# A nanobody against a MazG domain from Clostridium bornimense

The target is the NTP pyrophosphohydrolase MazG putative catalytic core domain-containing protein from Clostridium bornimense.

Target sequence: MDNKELVEVVDKAIEYCDKLEKAISNGAELFRSDKIADGSKLLLEILDAIQWVIDVAAGTKDLQTSKVDIEDVNEKLKLAIEAFENSDYNLLGDVLEYEVLEGTSNIKTSLQTVKKNK

Starting nanobody (VHH), numbered sequentially along the chain: QVQLQESGGGLVQPGGSLRLSCAASGLTVSRYNMGWFRQAPGKEREFVAMIGRSSLFTDYADSVKGRFTISRDNGKNTVYLQMDSLKPEDTAVYYCAAGENTYYATTNPSYYSSWGQGTQVTVSS

All structures and binding outcomes here are computational estimates, and none has been measured.

## CDR2 and the target's helices

Q: What does L56S, in the nanobody's CDR2, do to the starting design?

A: Computed binding goes down sharply. Leu56 rests against the target's Ala23, Glu45 and Ile46, and with serine in its place the nanobody cannot be positioned reliably. Serine is short and polar, so it probably leaves a largely nonpolar patch uncovered. The starting design remains the baseline, the best design so far.

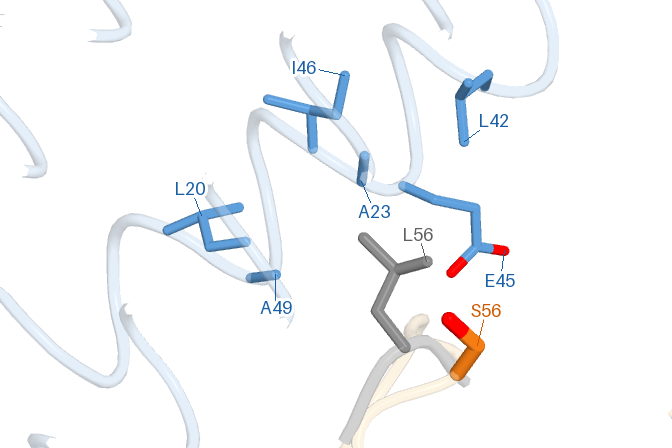
L56S laid onto the earlier pose, with the old side chain gray, the new one orange and target residues, including Ala23, Glu45 and Ile46, blue. These views use one predicted model apiece and draw its polar contacts as dashes; a bond that most other predictions lack is treated as absent in the text.

Q: How does the CDR2 pair G52P+L56M fare?

A: This variant is a far poorer predicted binder. In the baseline, the nanobody's Gly52 only grazes the target's Trp52, while Leu56 covers the patch around target Ile46. The variant has no dependable pose from which to read new contacts. Proline may restrict a backbone that glycine leaves free, or flexible methionine may fit less snugly than leucine, but the two effects cannot be separated.

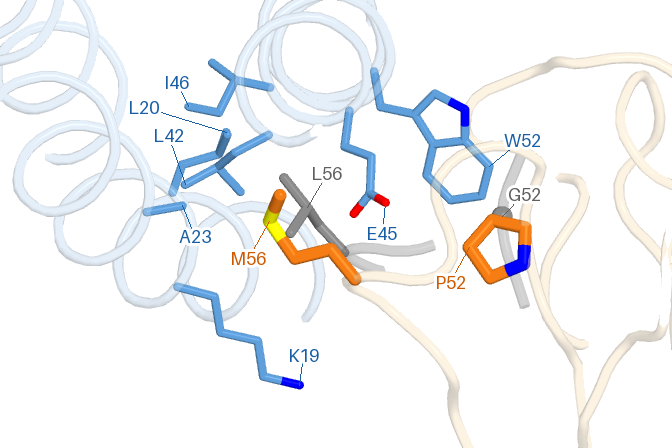
G52P+L56M, shown with target residues including Ala23, Ile46 and Trp52.

Q: What about N33L+F57L, which places a leucine in both CDR1 and CDR2?

A: It is predicted to bind better and becomes the baseline. Asn33 lies against the target's Trp52, whereas Leu33 has no lasting contact. Leu57 keeps the phenylalanine's target partners, Tyr16, Ala49 and Trp52. Elsewhere, the nanobody's Tyr103 gains contact with Trp52, and the backbone hydrogen bond of its Thr58 moves from target Lys19 to Tyr16. The loops may be settling differently, though this variant alone cannot say which change helps.

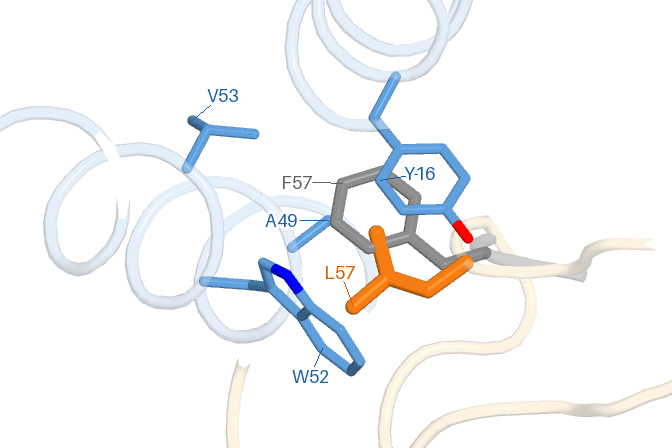
F57L among the target's Tyr16, Ala49, Trp52 and Val53.

Q: What happens when L57G then removes that CDR2 side chain?

A: The variant is expected to be a much weaker binder. Leu57 sits against the target's Tyr16, Ala49 and Trp52, and with glycine no convincing bound arrangement emerges. Lost hydrophobic packing and a floppier loop are both plausible causes.

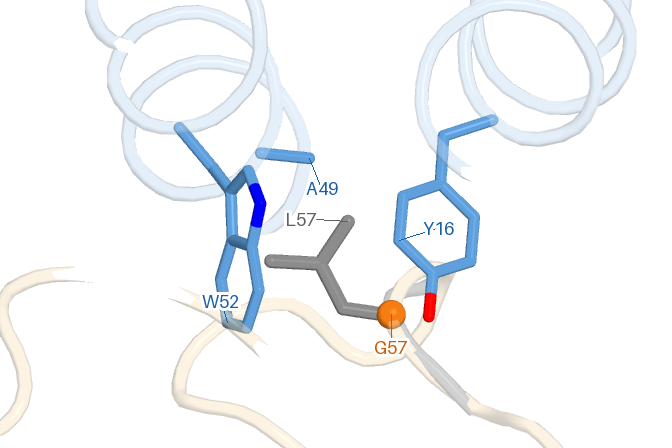
L57G laid onto the earlier pose, beside the target's Tyr16, Ala49 and Trp52.

Q: Which way does computed binding move with M50R+Y103F, in CDR2 and CDR3 respectively?

A: It goes down a long way. Met50 hardly reaches the target's Tyr16, while Arg50 lies against it and hydrogen bonds to it. Tyr103 covers target Met1, Val9, Trp52, Asp55 and Val56; Phe103 gives up Val9 and Trp52 and picks up Gly59. The nanobody's Thr58 regains its backbone bond to Lys19, but its Arg53 loses a salt bridge to target Asp48. Either the added charge or the missing hydroxyl could be responsible.

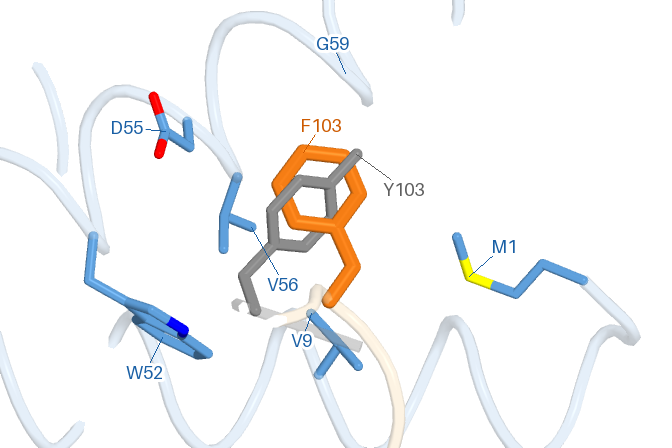
Y103F with the target's Met1, Val9, Trp52, Asp55, Val56 and Gly59.

Q: Suppose L57F restores the original CDR2 phenylalanine while Leu33 stays. What follows?

A: The variant is predicted to bind far worse. Phe57 touches the same target residues as leucine, plus Val53. The nanobody's Tyr104 gains target Val9, but its Leu56 loses Ala49. This isolates position 57: with Leu33 present, leucine is strongly favored. Taken with the glycine result, it suggests a space that needs filling but is awkward for a rigid ring.

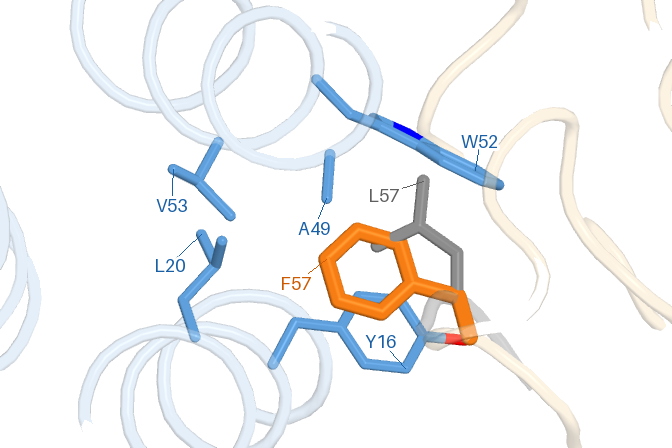
L57F beside the target's Tyr16, Leu20, Ala49, Trp52 and Val53.

Q: What is the effect of S54Y, earlier in the same loop?

A: Computed binding falls steeply. Ser54 hydrogen bonds to both the side chain and the backbone of target Glu45, and nestles against Asp48 and Ala49. The tyrosine variant has no trustworthy pose. Tyrosine also carries a hydroxyl, but at the far end of a ring that probably cannot fit so close to the helix.

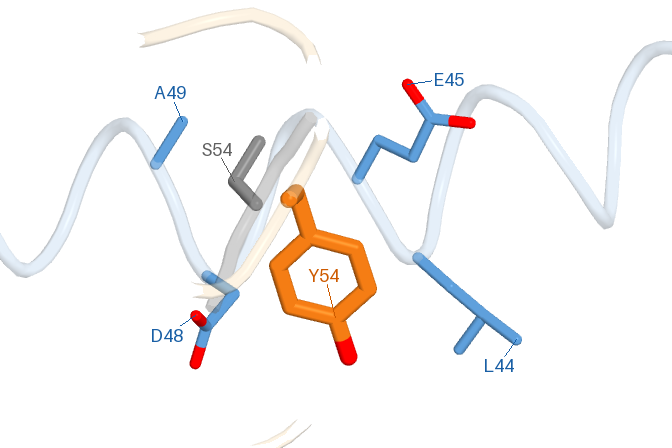
S54Y next to the target's Leu44, Glu45, Asp48 and Ala49.

## CDR3 and the target's N-terminal end

Q: How does the opposite exchange, Y104S, play out in CDR3?

A: It gives a better predicted binder and is carried forward. Tyr104 leans on the target's Met1, whereas Ser104 only brushes Met1, Val9 and Trp52. The contacts do not explain the gain, although a small side chain may let the loop sit more comfortably.

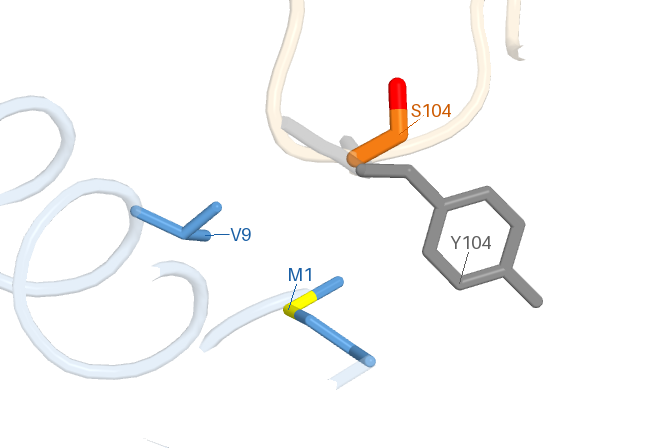
Y104S near the target's Met1 and Val9.

Q: What if T102L+T107I makes two CDR3 threonines hydrophobic?

A: The result is expected to be a much weaker binder. Thr102 scarcely meets the target's Trp52, and Leu102 forms a backbone hydrogen bond to it. Thr107 touches and hydrogen bonds to target Glu8, while Ile107 holds no steady contact. In CDR2, Ser54 loses its packing against Glu45, and Thr58 loses a hydrogen bond to Lys19. Removing the hydroxyl at 107 is a plausible cost, but neither change is tested alone.

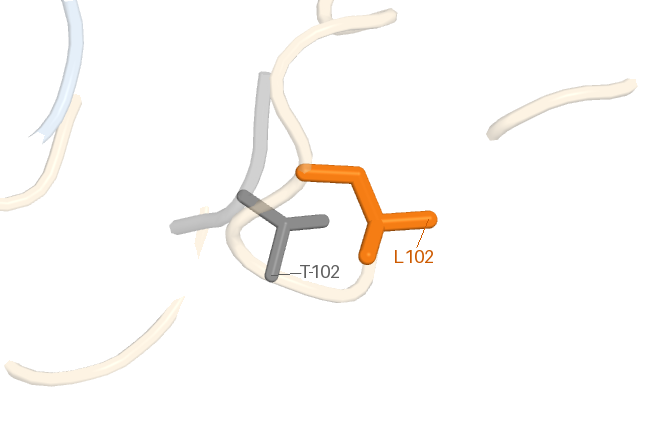
T102L, with no target residue near enough to be drawn.

Q: Further along CDR3, what does Y111D do?

A: Computed binding drops greatly. Tyr111 hydrogen bonds to the target's Glu5, whereas Asp111 makes no persistent contact. The nanobody's Thr107 also loses its bond to Glu8, and its Ser54 stops packing against Glu45. Aspartate is probably too short to replace tyrosine here, and its negative charge is ill suited to a stretch bearing Glu5 and Glu8.

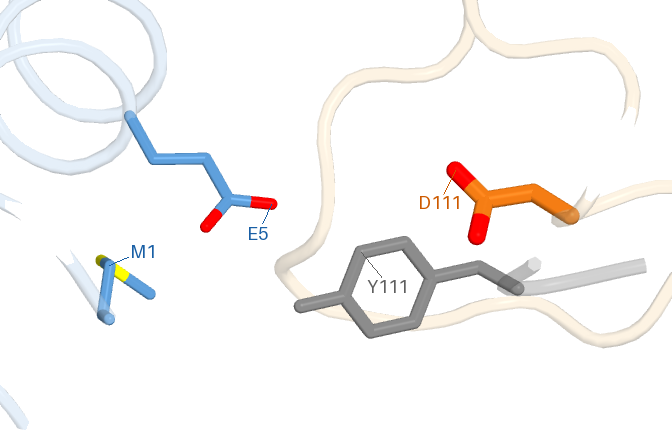
Y111D with the target's Met1 and Glu5.

## CDR2 and CDR3 across the helical face

Q: Back in CDR2, what comes of trading a charge for a hydrophobic side chain with D59L?

A: The variant is a far poorer predicted binder. Asp59 lies against the target's Lys12 and forms a salt bridge with it, though it also sits near the like-charged Glu8. With leucine, no reliable complex is predicted. The salt bridge seems to be worth more than any relief from that repulsion.

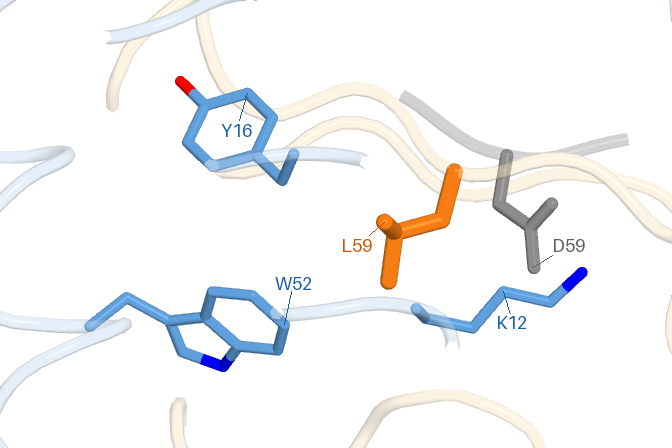
D59L alongside the target's Lys12, Tyr16 and Trp52.

Q: How does the design respond to Y103R+A105I in CDR3?

A: It is predicted to bind much worse. Tyr103 spreads over the target's Met1, Trp52, Asp55 and Val56, but Arg103 merely skims Met1 and Trp52, with no salt bridge to Asp55. Ala105 touches target Glu5, while Ile105 meets Tyr16 and Trp52 instead. Hydrogen bonds from the nanobody's Thr58 to Lys19 and from its Thr107 to Glu8 disappear. Losing the ring may be costly, and the bulkier isoleucine may also displace the loop.

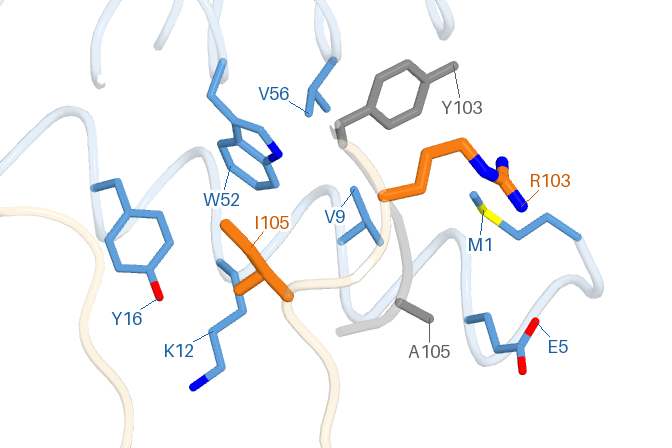
Y103R+A105I amid target residues including Met1, Glu5, Tyr16, Trp52 and Val56.

Q: What happens when L56F puts an aromatic ring at CDR2 position 56?

A: Computed binding goes down. Phe56 keeps leucine's target partners, Ala23, Glu45, Ile46 and Ala49, and adds Lys19, Leu20 and Leu42. The nanobody's Ser55 and Arg72 also gain polar links to Glu45. However, its Ser54 loses a hydrogen bond to Glu45 and its packing against Asp48 and Ala49, bonding instead to the Ala49 backbone. The larger ring appears to win its contacts at the expense of a neighbor's fit.

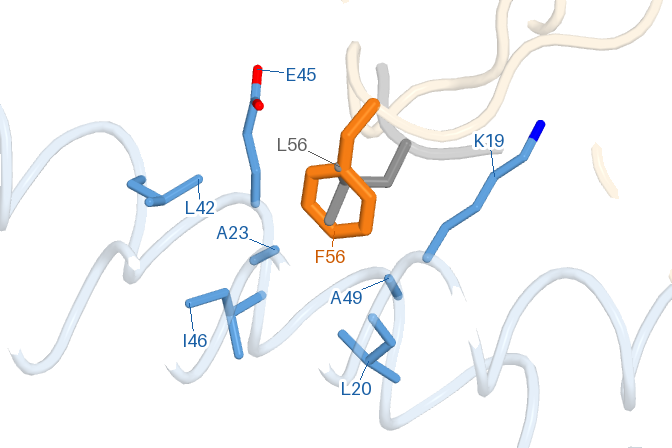
L56F surrounded by target residues including Lys19, Leu20, Ala23, Leu42 and Ile46.

Q: And A105P, a proline within CDR3?

A: This variant is expected to be a stronger binder, and it becomes the baseline. Alanine touches only the target's Glu5, while proline reaches Met1, Glu5 and Val9. The nanobody's Tyr103 also gains Val9, and its Asp59 is no longer close to target Glu8. Proline offers compact nonpolar surface and may steady the loop in a shape that suits this end of the helix.

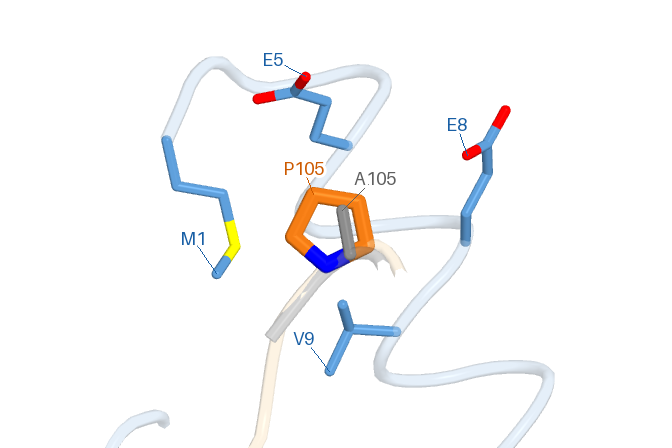
A105P beside the target's Met1, Glu5, Glu8 and Val9.

Q: What results from enlarging two CDR2 residues with G52L+T58W?

A: Computed binding goes up, and both changes join the baseline. Gly52 has no stable contact, whereas Leu52 lies against the target's Tyr16 and Trp52. Trp58 keeps the backbone hydrogen bonds to target Tyr16 and Lys19, and replaces threonine's side-chain bond to Lys19 with packing. A backbone bond to target Trp52 passes from the nanobody's Thr102 to its Asn101. Both new side chains plausibly bury more nonpolar surface, and the credit cannot be divided.

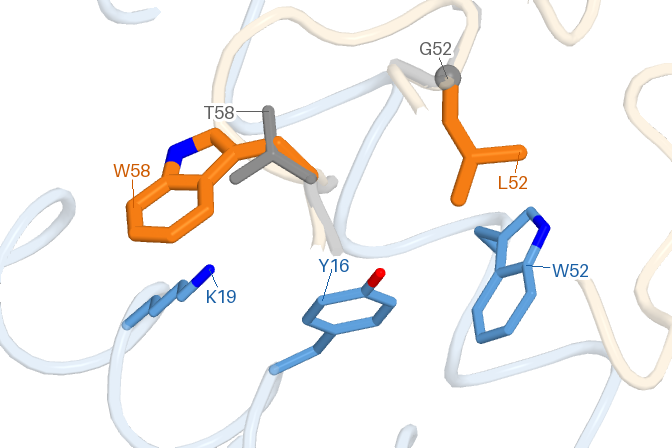
G52L+T58W with the target's Tyr16, Lys19 and Trp52.

Q: What does another CDR2 leucine, from R53L, bring?

A: It makes a much poorer predicted binder. Arg53 both touches the target's Asp48 and forms a salt bridge with it. Leu53 retains the touch without the charge pairing, and the nanobody's Asn101 loses its backbone bond to Trp52. The positive charge is probably what counts at this position.

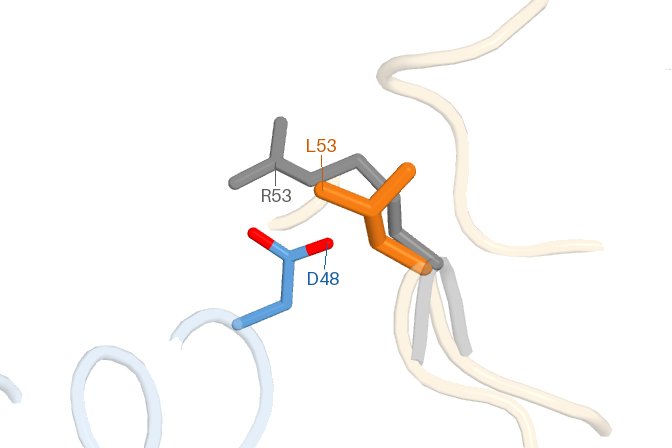
R53L next to the target's Asp48.

Q: How does Y103W, one aromatic for another in CDR3, compare with the baseline?

A: Computed binding is about the same, so tyrosine stays. Trp103 keeps the target's Met1, Val9, Trp52, Asp55 and Val56 and extends to Leu6 and Gly59. The site evidently has room for a larger ring, but the wider footprint brings no clear benefit. Both side chains combine an aromatic face with a hydrogen-bond donor, which may explain their similar showing.

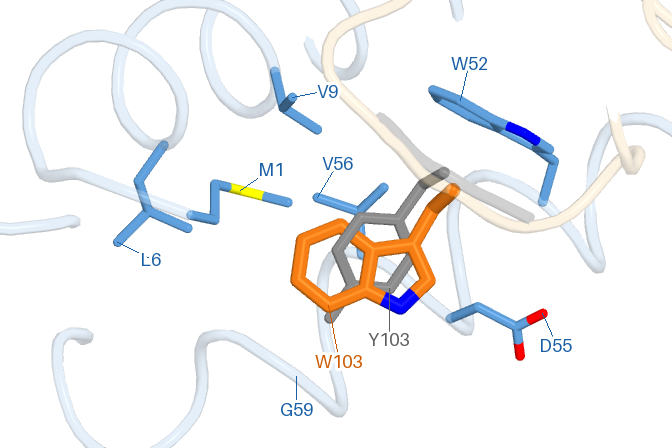
Y103W among target residues including Met1, Leu6, Val9, Trp52 and Gly59.

Q: What does L57F+S104D do, changing CDR2 and CDR3 together?

A: The variant is predicted to bind far worse. Phe57 adds the target's Leu20 and Val53 to leucine's contacts, while Asp104, much like serine, only grazes target Met1 and Val9. The nanobody's Leu56 again loses Ala49, and its Asn101 loses the bond to Trp52. This echoes L57F alone, so the ring is a likely contributor, though the new charge may also matter.

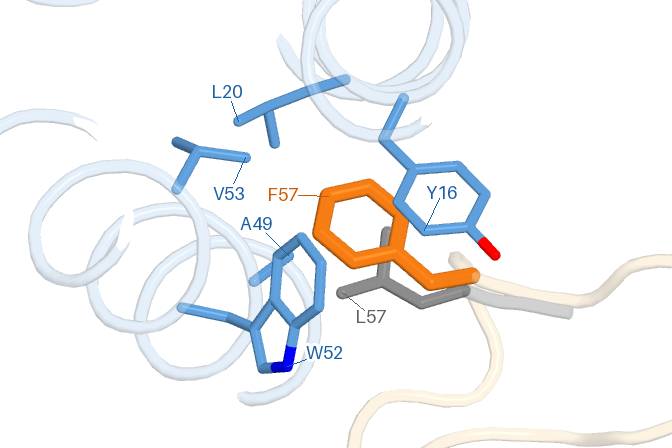
L57F shown with the target's Tyr16, Leu20, Ala49, Trp52 and Val53.

## The whole interface

The best design overall carries N33L+G52L+F57L+T58W+Y104S+A105P. It is expected to be a far stronger binder than the starting nanobody, and its interface is predicted with confidence.

Final sequence: QVQLQESGGGLVQPGGSLRLSCAASGLTVSRYLMGWFRQAPGKEREFVAMILRSSLLWDYADSVKGRFTISRDNGKNTVYLQMDSLKPEDTAVYYCAAGENTYSPTTNPSYYSSWGQGTQVTVSS

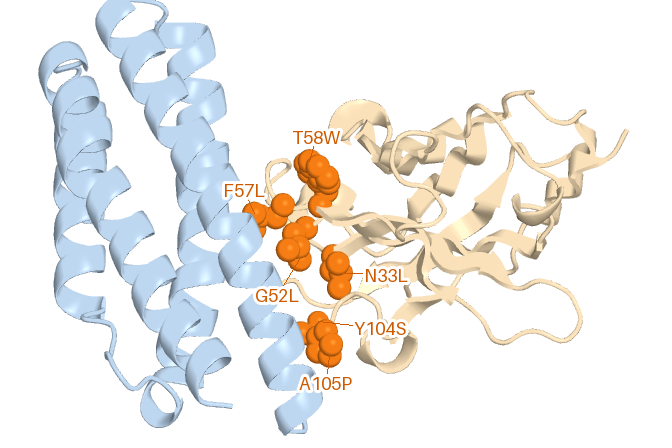
The final complex, with the target pale blue, the nanobody pale orange and the side chains that differ from the start as orange spheres.

In CDR2, the predictions favor hydrophobic side chains of moderate size flanked by specific polar ones. Leucine suits position 56, against the target's Ala23, Ile46 and Ala49, and position 57, against Tyr16, Ala49 and Trp52. The nanobody's Leu52 and Trp58 are favored as a pair. Around them, the preferred residues are a positive Arg53 for target Asp48, a small hydrogen-bonding Ser54 for Glu45, and a negative Asp59 for Lys12.

In CDR3, they favor tyrosine or tryptophan at 103, spanning the target from Met1 to Trp52 and Val56. They also prefer a small serine at 104, proline at 105, and a tyrosine at 111 that reaches target Glu5.

The predictions argue against shrinking the nanobody's Leu56 or Leu57, swapping either for phenylalanine, crowding position 54, removing either salt bridge, or placing an acid at 111. Extra contacts are no guarantee of better computed binding on this target, especially when a larger side chain costs its neighbors theirs.